The target is an Smr domain-containing protein from an Acidobacteriota bacterium.

Target sequence: MKRDPGTTVKACIVCGNDIEDTEWQCPFCKSPQPSQATKGSFASPRKEQIRTVNLKEGLPVVEDALSSMRREISDARACRVKVLKLVHGYGSTGTGGKIKQAVQVELASMHLQGQIRMYVVGDDYAVSVAGQELRARYPELLRSRRQDFENRGITFVEL

Starting nanobody (VHH), numbered sequentially along the chain: QVQLQESGGGLVQAGGSLTLSCAVSGLTVIILLMGWFRQAPGKEREFVAAIRTIEGSTYYTDSVKGRFTISRDNAKNTVFLQMNSLKPEDTAVYYCAAAQDISLRSAEREDFYNYWGQGTQVTVSS

Here is the predicted structure of the unmutated complex.
Amino acid sequence: MKRDPGTTVKACIVCGNDIEDTEWQCPFCKSPQPSQATKGSFASPRKEQIRTVNLKEGLPVVEDALSSMRREISDARACRVKVLKLVHGYGSTGTGGKIKQAVQVELASMHLQGQIRMYVVGDDYAVSVAGQELRARYPELLRSRRQDFENRGITFVEL
Amino acid sequence: QVQLQESGGGLVQAGGSLTLSCAVSGLTVIILLMGWFRQAPGKEREFVAAIRTIEGSTYYTDSVKGRFTISRDNAKNTVFLQMNSLKPEDTAVYYCAAAQDISLRSAEREDFYNYWGQGTQVTVSS
Repeated sequence: MKRDPGTTVKACIVCGNDIEDTEWQCPFCKSPQPSQATKGSFASPRKEQIRTVNLKEGLPVVEDALSSMRREISDARACRVKVLKLVHGYGSTGTGGKIKQAVQVELASMHLQGQIRMYVVGDDYAVSVAGQELRARYPELLRSRRQDFENRGITFVEL
Repeated sequence: QVQLQESGGGLVQAGGSLTLSCAVSGLTVIILLMGWFRQAPGKEREFVAAIRTIEGSTYYTDSVKGRFTISRDNAKNTVFLQMNSLKPEDTAVYYCAAAQDISLRSAEREDFYNYWGQGTQVTVSS
């Protein structure tokens, strides 16, 4: 098992890459990090159309991350959420990019089968027609554009 | 090891059509995007078209939109480039490329692709 008593890690809350648990700023996306876990206020439970899900929370193996994604998609539909922002990371070190690739495979399959309306990977979000159209449909997405533009560790899913 | 083999190149008159094929073998990894690039004599290699292998979403450079169609047959691990209304400026060596990521914006960059074919010559005469 991977037990390293000298180093502990966490997932960046913005891009999902593994970072040292003492980091105040993500070395990959430069976003500020809380010094301790943010207590349950990130995804406001009110009339949200957009929900953020961190698939890297708890540093899961790939299959657990996918199981969480499926549950969160199901829950989002039940709550009438329109857009999910999935945080999955993109391959800093170690298992880097395996969750991202698995998410991409599953979302592409779900899109082909008509289970989601569309998805936009973070690498495409800022400049692609799909990303621009998504922001036009949901202008609230612009409130987080500084964290979202150029963020290779996230994917947007329209339900 | 993943290998890409292009075929279908040749000589064709302007206004004509040609279909290129790219066969993928040695699949030890998941390939999520396939692309076509071309290199004319004395020029840098440039992006032509890309396709996502699972759902078939496509992207084209502006100069080929409406004339070229990229498609796939996942059962045979083959990607095609149908080239219609060919012009002398389409003359180039055409390369197939494969990537383990689905970003279409990144598909224009050569360093995005993990695997490359050897190329096939297309010559369009006036």

All structures and binding outcomes described here come from prediction, and none has been measured.

Trial 1 makes Leu32Phe/Ile102Val in the starting nanobody, the initial reference, and comes out far behind in the prediction. In the reference, Leu32 of CDR1 lies against target Gln101 and Val105, and Ile102 of CDR3 against target Gln104, Tyr119 and Val121. The variant cannot be placed reliably on the target. A ring may crowd the first site or valine may underfill the second, but the two effects cannot be separated.

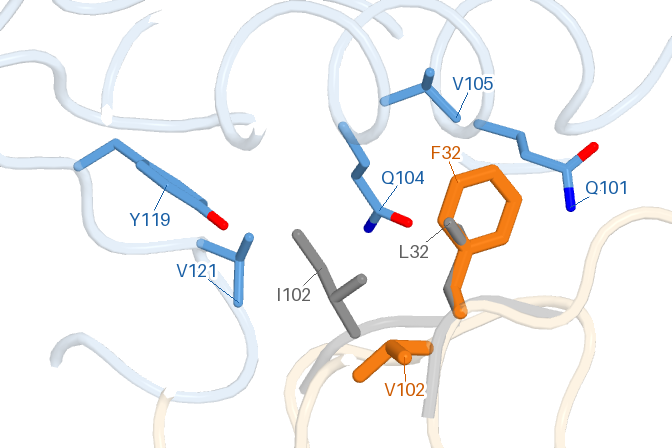
Leu32Phe/Ile102Val overlaid on the reference pose near target Gln101, Gln104, Val105, Tyr119 and Val121, with old side chains gray, new ones orange and target residues blue. Throughout, dashed lines are the polar contacts of just the one model drawn; a bond that most other predictions lack is treated as absent in the text.

Trial 2, Gln100Glu/Leu104Ile in CDR3, scores above the reference. Before and after, binder position 100 makes a backbone hydrogen bond to target Gln101, and position 104 makes one to target Asp124. Binder Arg52 no longer rests on target Tyr119. These contacts do not explain the gain. Both substitutions are carried forward.

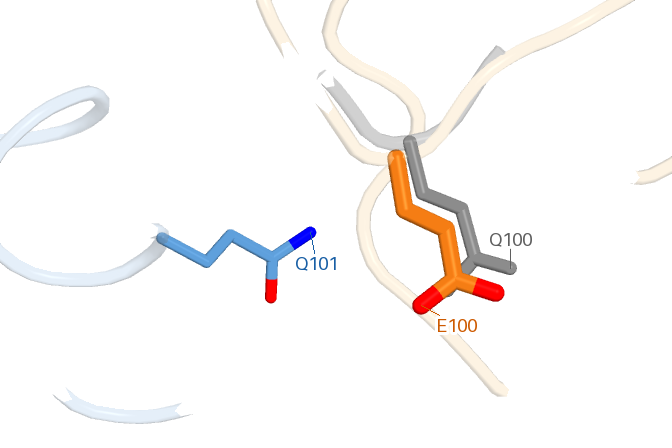
Gln100Glu beside target Gln101.

In trial 3, Ser103Lys, the predicted effect is strongly negative. Ser103 of CDR3 sits against target Asp123 and hydrogen-bonds to Asp124. Lysine might seem suited to these acidic neighbors, yet it yields no dependable binding mode. The site probably has room for a small hydroxyl-bearing side chain but not a long cation, which would also lie near target Lys100 and Arg152.

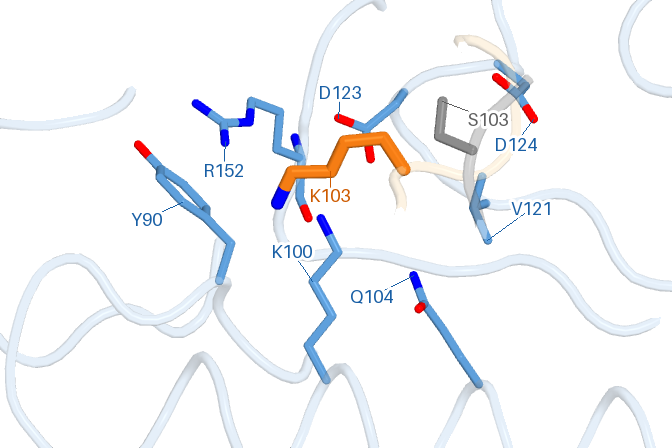
Ser103Lys overlaid on the reference pose, with target Lys100, Asp123, Asp124 and Arg152.

Trial 4, Arg105Met in CDR3, comes out ahead in the prediction. Methionine keeps the backbone hydrogen bond to target Asp124 and the packing against Asp124 and Val127, and it also reaches Ser128. Binder Leu32 loses its contact with target Gln101. Nonpolar packing beside Val127 appears to serve this position better than a positive charge, despite the nearby aspartate. The variant becomes the reference.

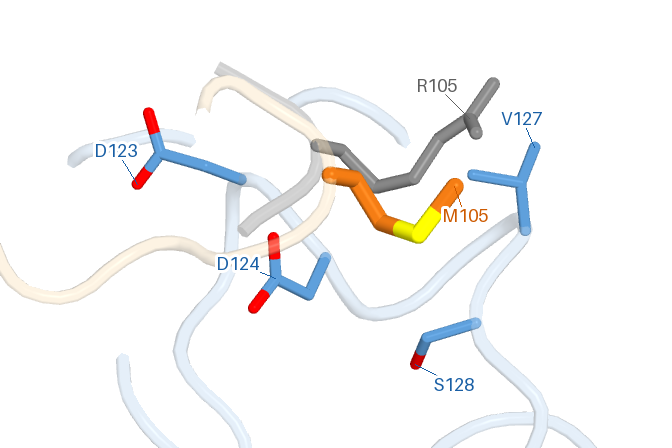
Arg105Met with target Asp123, Asp124, Val127 and Ser128.

Trial 5 introduces Ile54Tyr/Asp101Glu and scores far below the reference. Ile54 of CDR2 touches both Val105 and Ala108 on a target helix, whereas tyrosine touches only Ala108. In CDR3, Glu101 preserves the salt bridge to target Lys100 and stays near the like-charged Asp123, but lacks the hydrogen bond that aspartate makes to target Gln104. Either loss could contribute, and keeping the charge pair is evidently not enough.

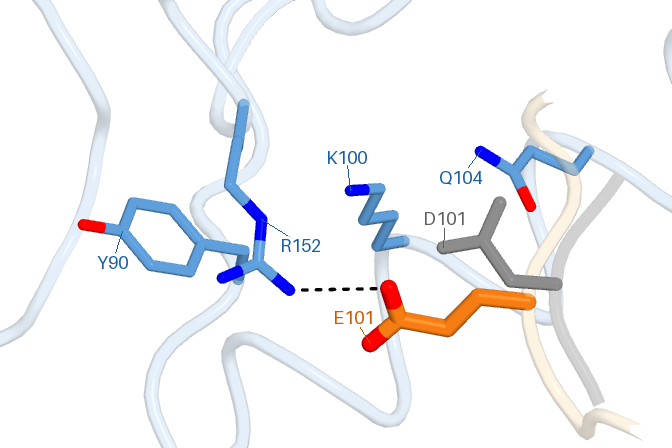
Asp101Glu among target Tyr90, Lys100, Gln104 and Arg152.

For Ile54Thr/Ser103Arg, trial 6, the predicted effect is large and negative. No trustworthy complex emerges, so only the old contacts offer guidance. Threonine puts a polar group where binder Ile54 meets the nonpolar target Val105 and Ala108, and arginine removes the serine that bonds to target Asp124. The result resembles that of lysine at position 103, although here either substitution may be responsible.

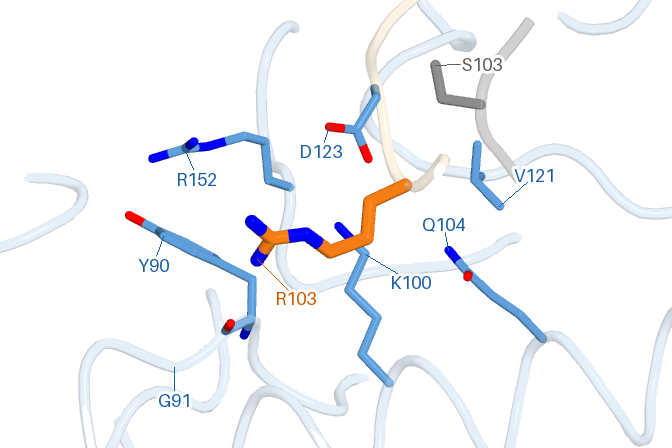
Ser103Arg superposed on the reference pose, near target Lys100, Gln104, Val121, Asp123 and Arg152.

Trial 7, Leu32Thr, falls far behind in the prediction. In the current reference, binder Leu32 rests on target Gln104 and Val105, and with threonine the nanobody's placement becomes uncertain. Because the substitution is made alone, the loss traces to this position. A shorter, polar, beta-branched side chain probably cannot cover the helix surface as leucine does.

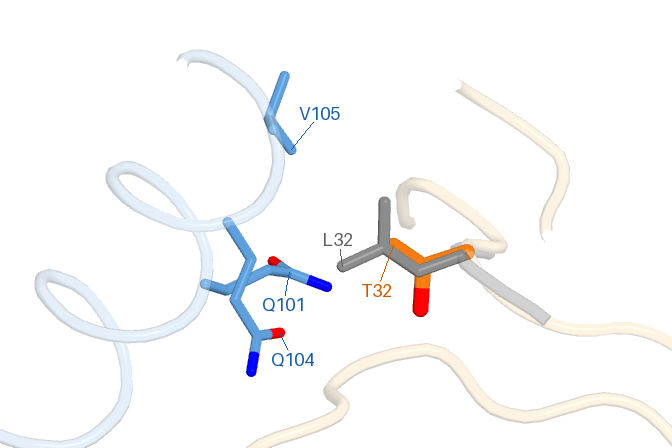
Leu32Thr laid onto the reference pose, with target Gln101, Gln104 and Val105.

In trial 8, Ile30Asn/Glu55Thr scores far below the reference. Ile30 of CDR1 contacts target Val105 and makes a backbone hydrogen bond to Gln101. Glu55 of CDR2 lies against target Ala108 and Tyr119 and hydrogen-bonds to His111 and Tyr119. The variant has no reliable pose. Asparagine may weaken the nonpolar contact, and threonine is likely too short to reproduce the glutamate's bonds.

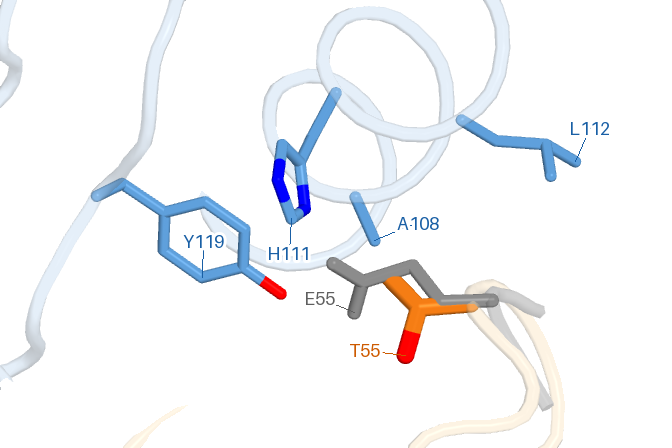
Glu55Thr overlaid on the reference pose, with target Ala108, His111, Leu112 and Tyr119.

Trial 9, Leu32Ile/Ser103Thr, has a strongly negative predicted effect. The original residues meet target Gln104 and Val105, and target Asp123 and Asp124, respectively, and the variant settles into no credible arrangement. Each substitution preserves chemical character but adds a branch next to the backbone, which suggests that at least one of these sites is sensitive to shape.

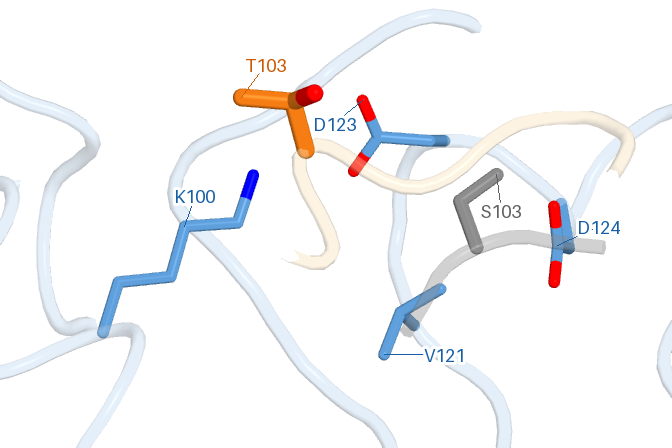
Ser103Thr superposed on the reference pose, with target Lys100, Val121, Asp123 and Asp124.

Trial 10, Ile30Val/Ser106Met, scores about level with the reference. Binder Val30 retains the backbone bond to target Gln101 and the contact with Val105. In CDR3, Ser106 only grazes target Asp123 and Asp124, whereas methionine settles against Asp123, a contact that binder Ser103 gives up. The changes may be individually neutral or may offset each other, and neither is kept.

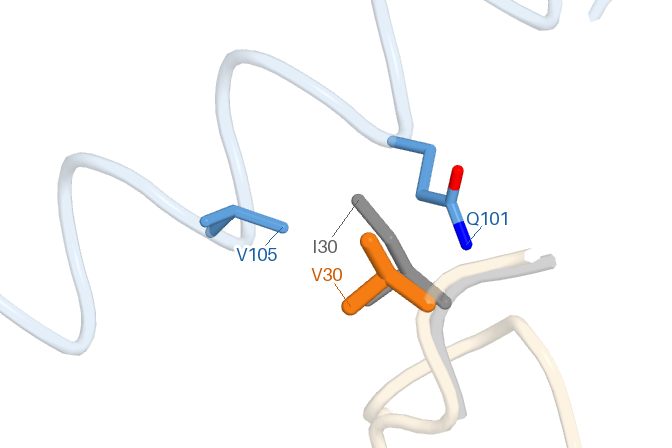
Ile30Val beside target Gln101 and Val105.

With Met105Val/Ser106Arg, trial 11 comes out ahead in the prediction. Binder Val105 keeps the backbone bond to target Asp124 and the packing against Asp124 and Val127, though it no longer reaches Ser128. Arg106 lies against target Asp123, whose negative charge may compensate for the nearby positive charges of target Lys100 and Arg152. Neither substitution can be credited alone, and both enter the reference.

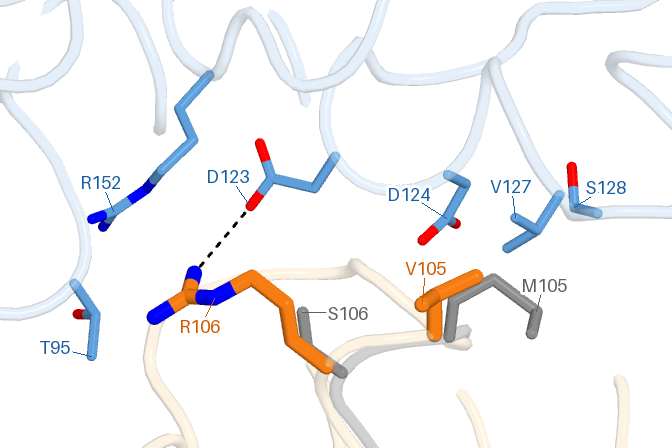
Met105Val/Ser106Arg with target Asp123, Asp124, Val127, Ser128 and Arg152.

Trial 12, Val105Arg/Arg106Leu, scores below the reference. Arginine at binder position 105 makes the same contacts as valine. Leu106 still touches target Asp123 and removes the like-charge pairing, but offers the aspartate no opposite charge, and binder Ser103 loses its packing there. The decline agrees with the preference for a nonpolar residue at 105 inferred from trial 4, although position 106 may share in it.

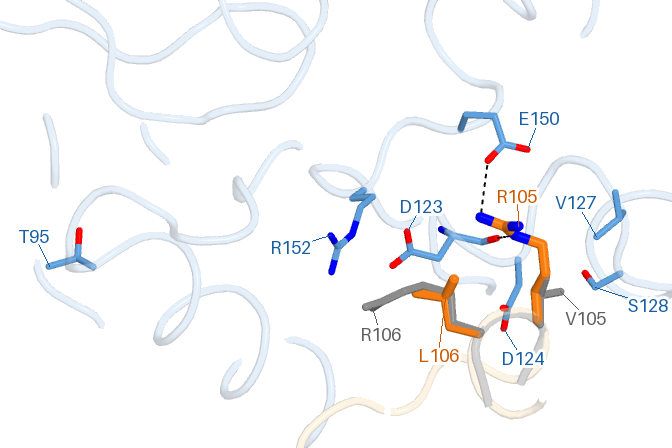
Val105Arg/Arg106Leu with target Asp123, Asp124, Val127 and Arg152.

The predicted effect of Ile30His/Ile102Phe, trial 13, is strongly negative. His30 only brushes target Gln101, without isoleucine's backbone bond or its contact with target Val105. Binder Ile102 lies against target Gln104 and Tyr119 and makes a backbone hydrogen bond to Gln104, whereas phenylalanine merely skims Val121 and Asp124. The nanobody shifts, separating its Leu32 from target Val105 and breaking the salt bridge between its Arg52 and target Asp124. One or both rings probably do not fit the original pose.

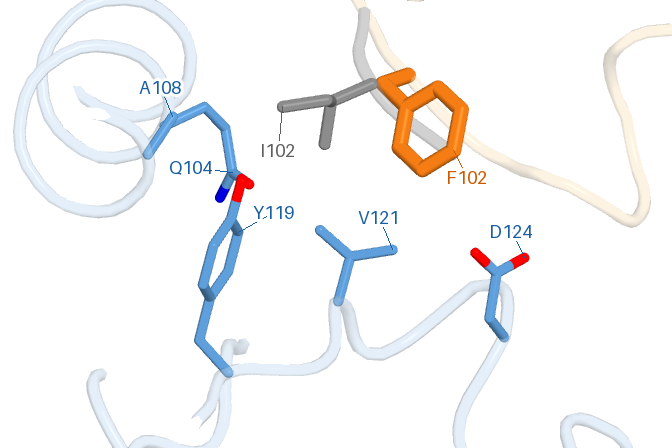
Ile102Phe with target Gln104, Tyr119, Val121 and Asp124.

Trial 14, Asp101Glu/Arg106Thr, comes out far behind in the prediction. Binder Glu101 packs against target Lys100 and keeps that salt bridge, but again lacks the hydrogen bond to target Gln104. Thr106 gives up target Asp123 for a marginal contact with Asp124, and binder Leu32 loses target Gln104. Together with trial 5, this suggests that aspartate's shorter reach suits position 101, although glutamate is never tested alone.

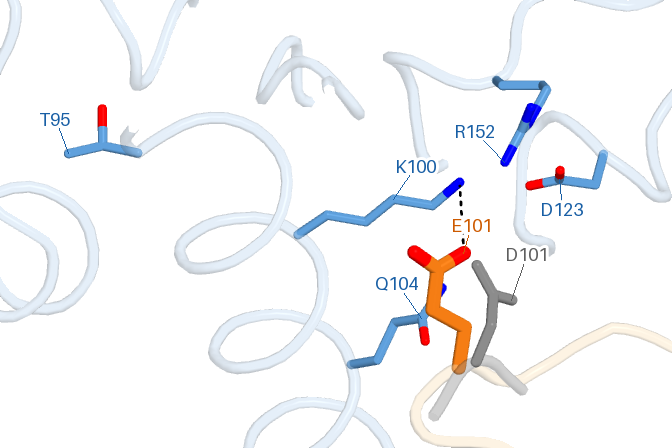
Asp101Glu with target Lys100, Gln104, Asp123 and Arg152.

In trial 15, Glu55His/Glu100Thr scores far below the reference. No well-defined complex is obtained. Binder Glu100 engages target Gln101 through a backbone bond, which threonine could in principle retain. The bonds from binder Glu55 to target His111 and Tyr119 seem harder to replace, making position 55 the likelier, though unproven, cause.

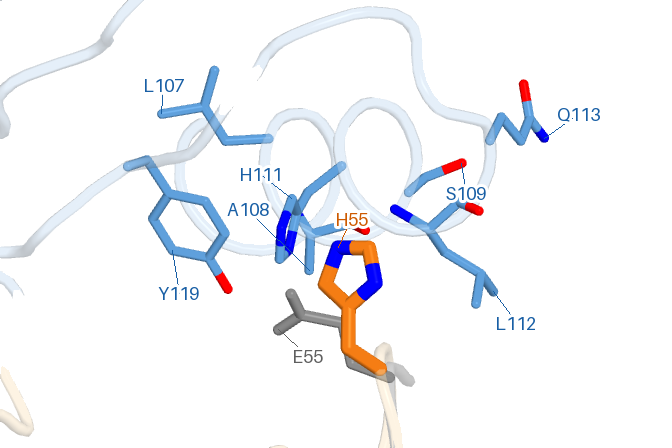
Glu55His laid onto the reference pose, near target Ala108, His111, Leu112 and Tyr119.

Trial 16 makes Ile54Val/Val105Ile, with a large negative predicted effect. Binder Val54 still meets target Val105 and Ala108, and binder Ile105 retains the contacts with target Asp124 and Val127. Elsewhere, binder Ile30 gains packing against target Gln101, while Ile102 loses its backbone bond to target Gln104. Such modest differences do not readily account for the size of the drop.

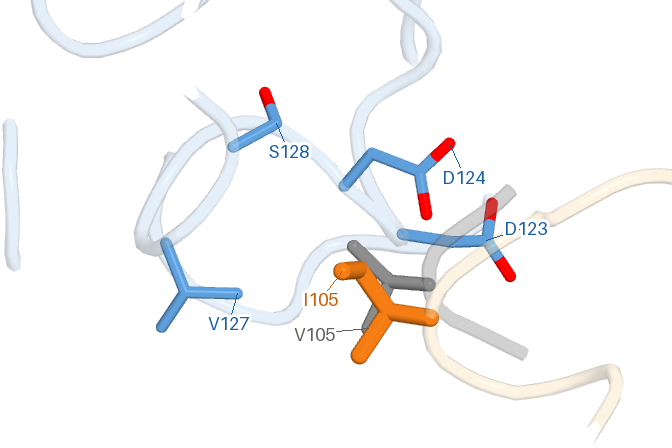
Binder Val105Ile with target Asp123, Asp124, Val127 and Ser128.

Leu32Met/Glu55Arg, trial 17, lands far behind in the prediction. In the reference, binder Leu32 fits against target Gln101, Gln104 and Val105, and Glu55 bonds to target His111 and Tyr119. The variant cannot be positioned with confidence. Arginine reverses the charge and replaces a hydrogen-bond acceptor with a donor, while flexible methionine may fit the helix less snugly. Either could disrupt the interface.

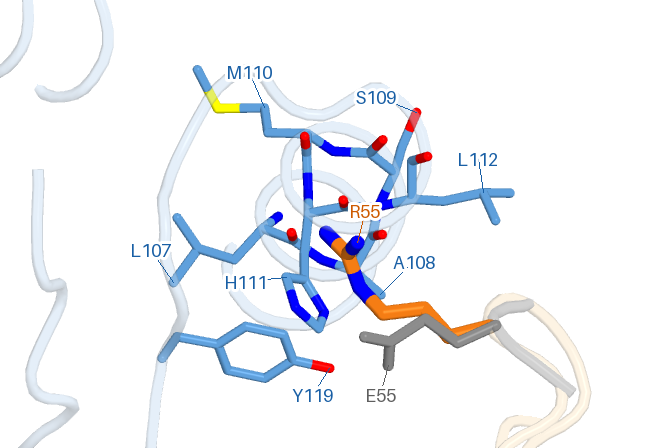
Glu55Arg overlaid on the reference pose, near target Ala108, His111, Leu112 and Tyr119.

Trial 18, Ile102Leu/Arg106Leu, scores far below the reference. Binder Leu102 keeps target Tyr119 but loses both the packing and the backbone bond at Gln104, while Leu106 stays against target Asp123. Leu106 also occurs in the milder decline of trial 12, which points toward the altered branching at position 102 without isolating it.

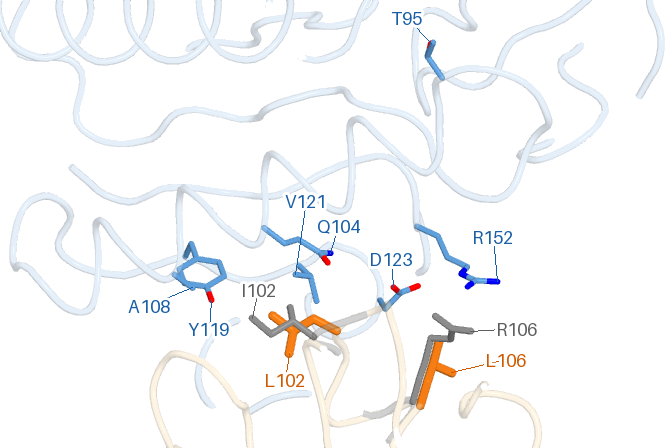
Ile102Leu/Arg106Leu with target Gln104, Tyr119, Val121, Asp123 and Arg152.

The best design overall is that of trial 11, which differs from the start by Gln100Glu/Leu104Ile/Arg105Val/Ser106Arg. It scores far above the starting nanobody, and its interface is predicted with confidence.

Final sequence: QVQLQESGGGLVQAGGSLTLSCAVSGLTVIILLMGWFRQAPGKEREFVAAIRTIEGSTYYTDSVKGRFTISRDNAKNTVFLQMNSLKPEDTAVYYCAAAEDISIVRAEREDFYNYWGQGTQVTVSS

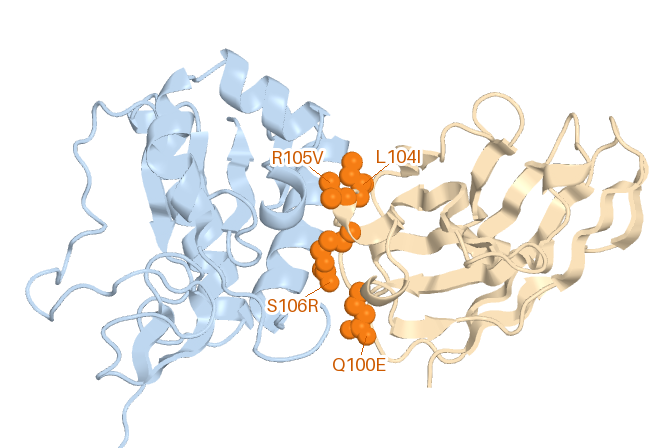
The whole final complex, with the target pale blue, the binder pale orange and side chains that differ from the start as orange spheres.

The predictions favor a binder that covers the target helix around Val105 and Ala108 with aliphatic side chains: Leu32, Ile54 and, at position 30, isoleucine or perhaps valine. Binder Ile102 extends this packing to target Gln104 and Tyr119. Around it, the favored polar pairings are binder Glu55 with target His111 and Tyr119, binder Asp101 with target Lys100 and Gln104, and binder Arg52 and Ser103 with target Asp124. Binder Glu100 and Ile104, favored as a pair, contribute backbone bonds. Binder position 105 does well with methionine or valine beside target Val127, and arginine at 106, introduced with that valine, is accommodated against target Asp123.

The clearest substitutions to avoid are threonine at 32 and lysine at 103, each strongly disfavored alone. Paired substitutions also argue, less directly, against aromatic rings at 30, 32, 54 or 102, replacing Glu55, and lengthening Asp101. Even small changes of size or branching at 32, 54, 102 and 103 accompany large predicted losses, so the predictions favor preserving those shapes and exploring binder positions 100 and 104 to 106.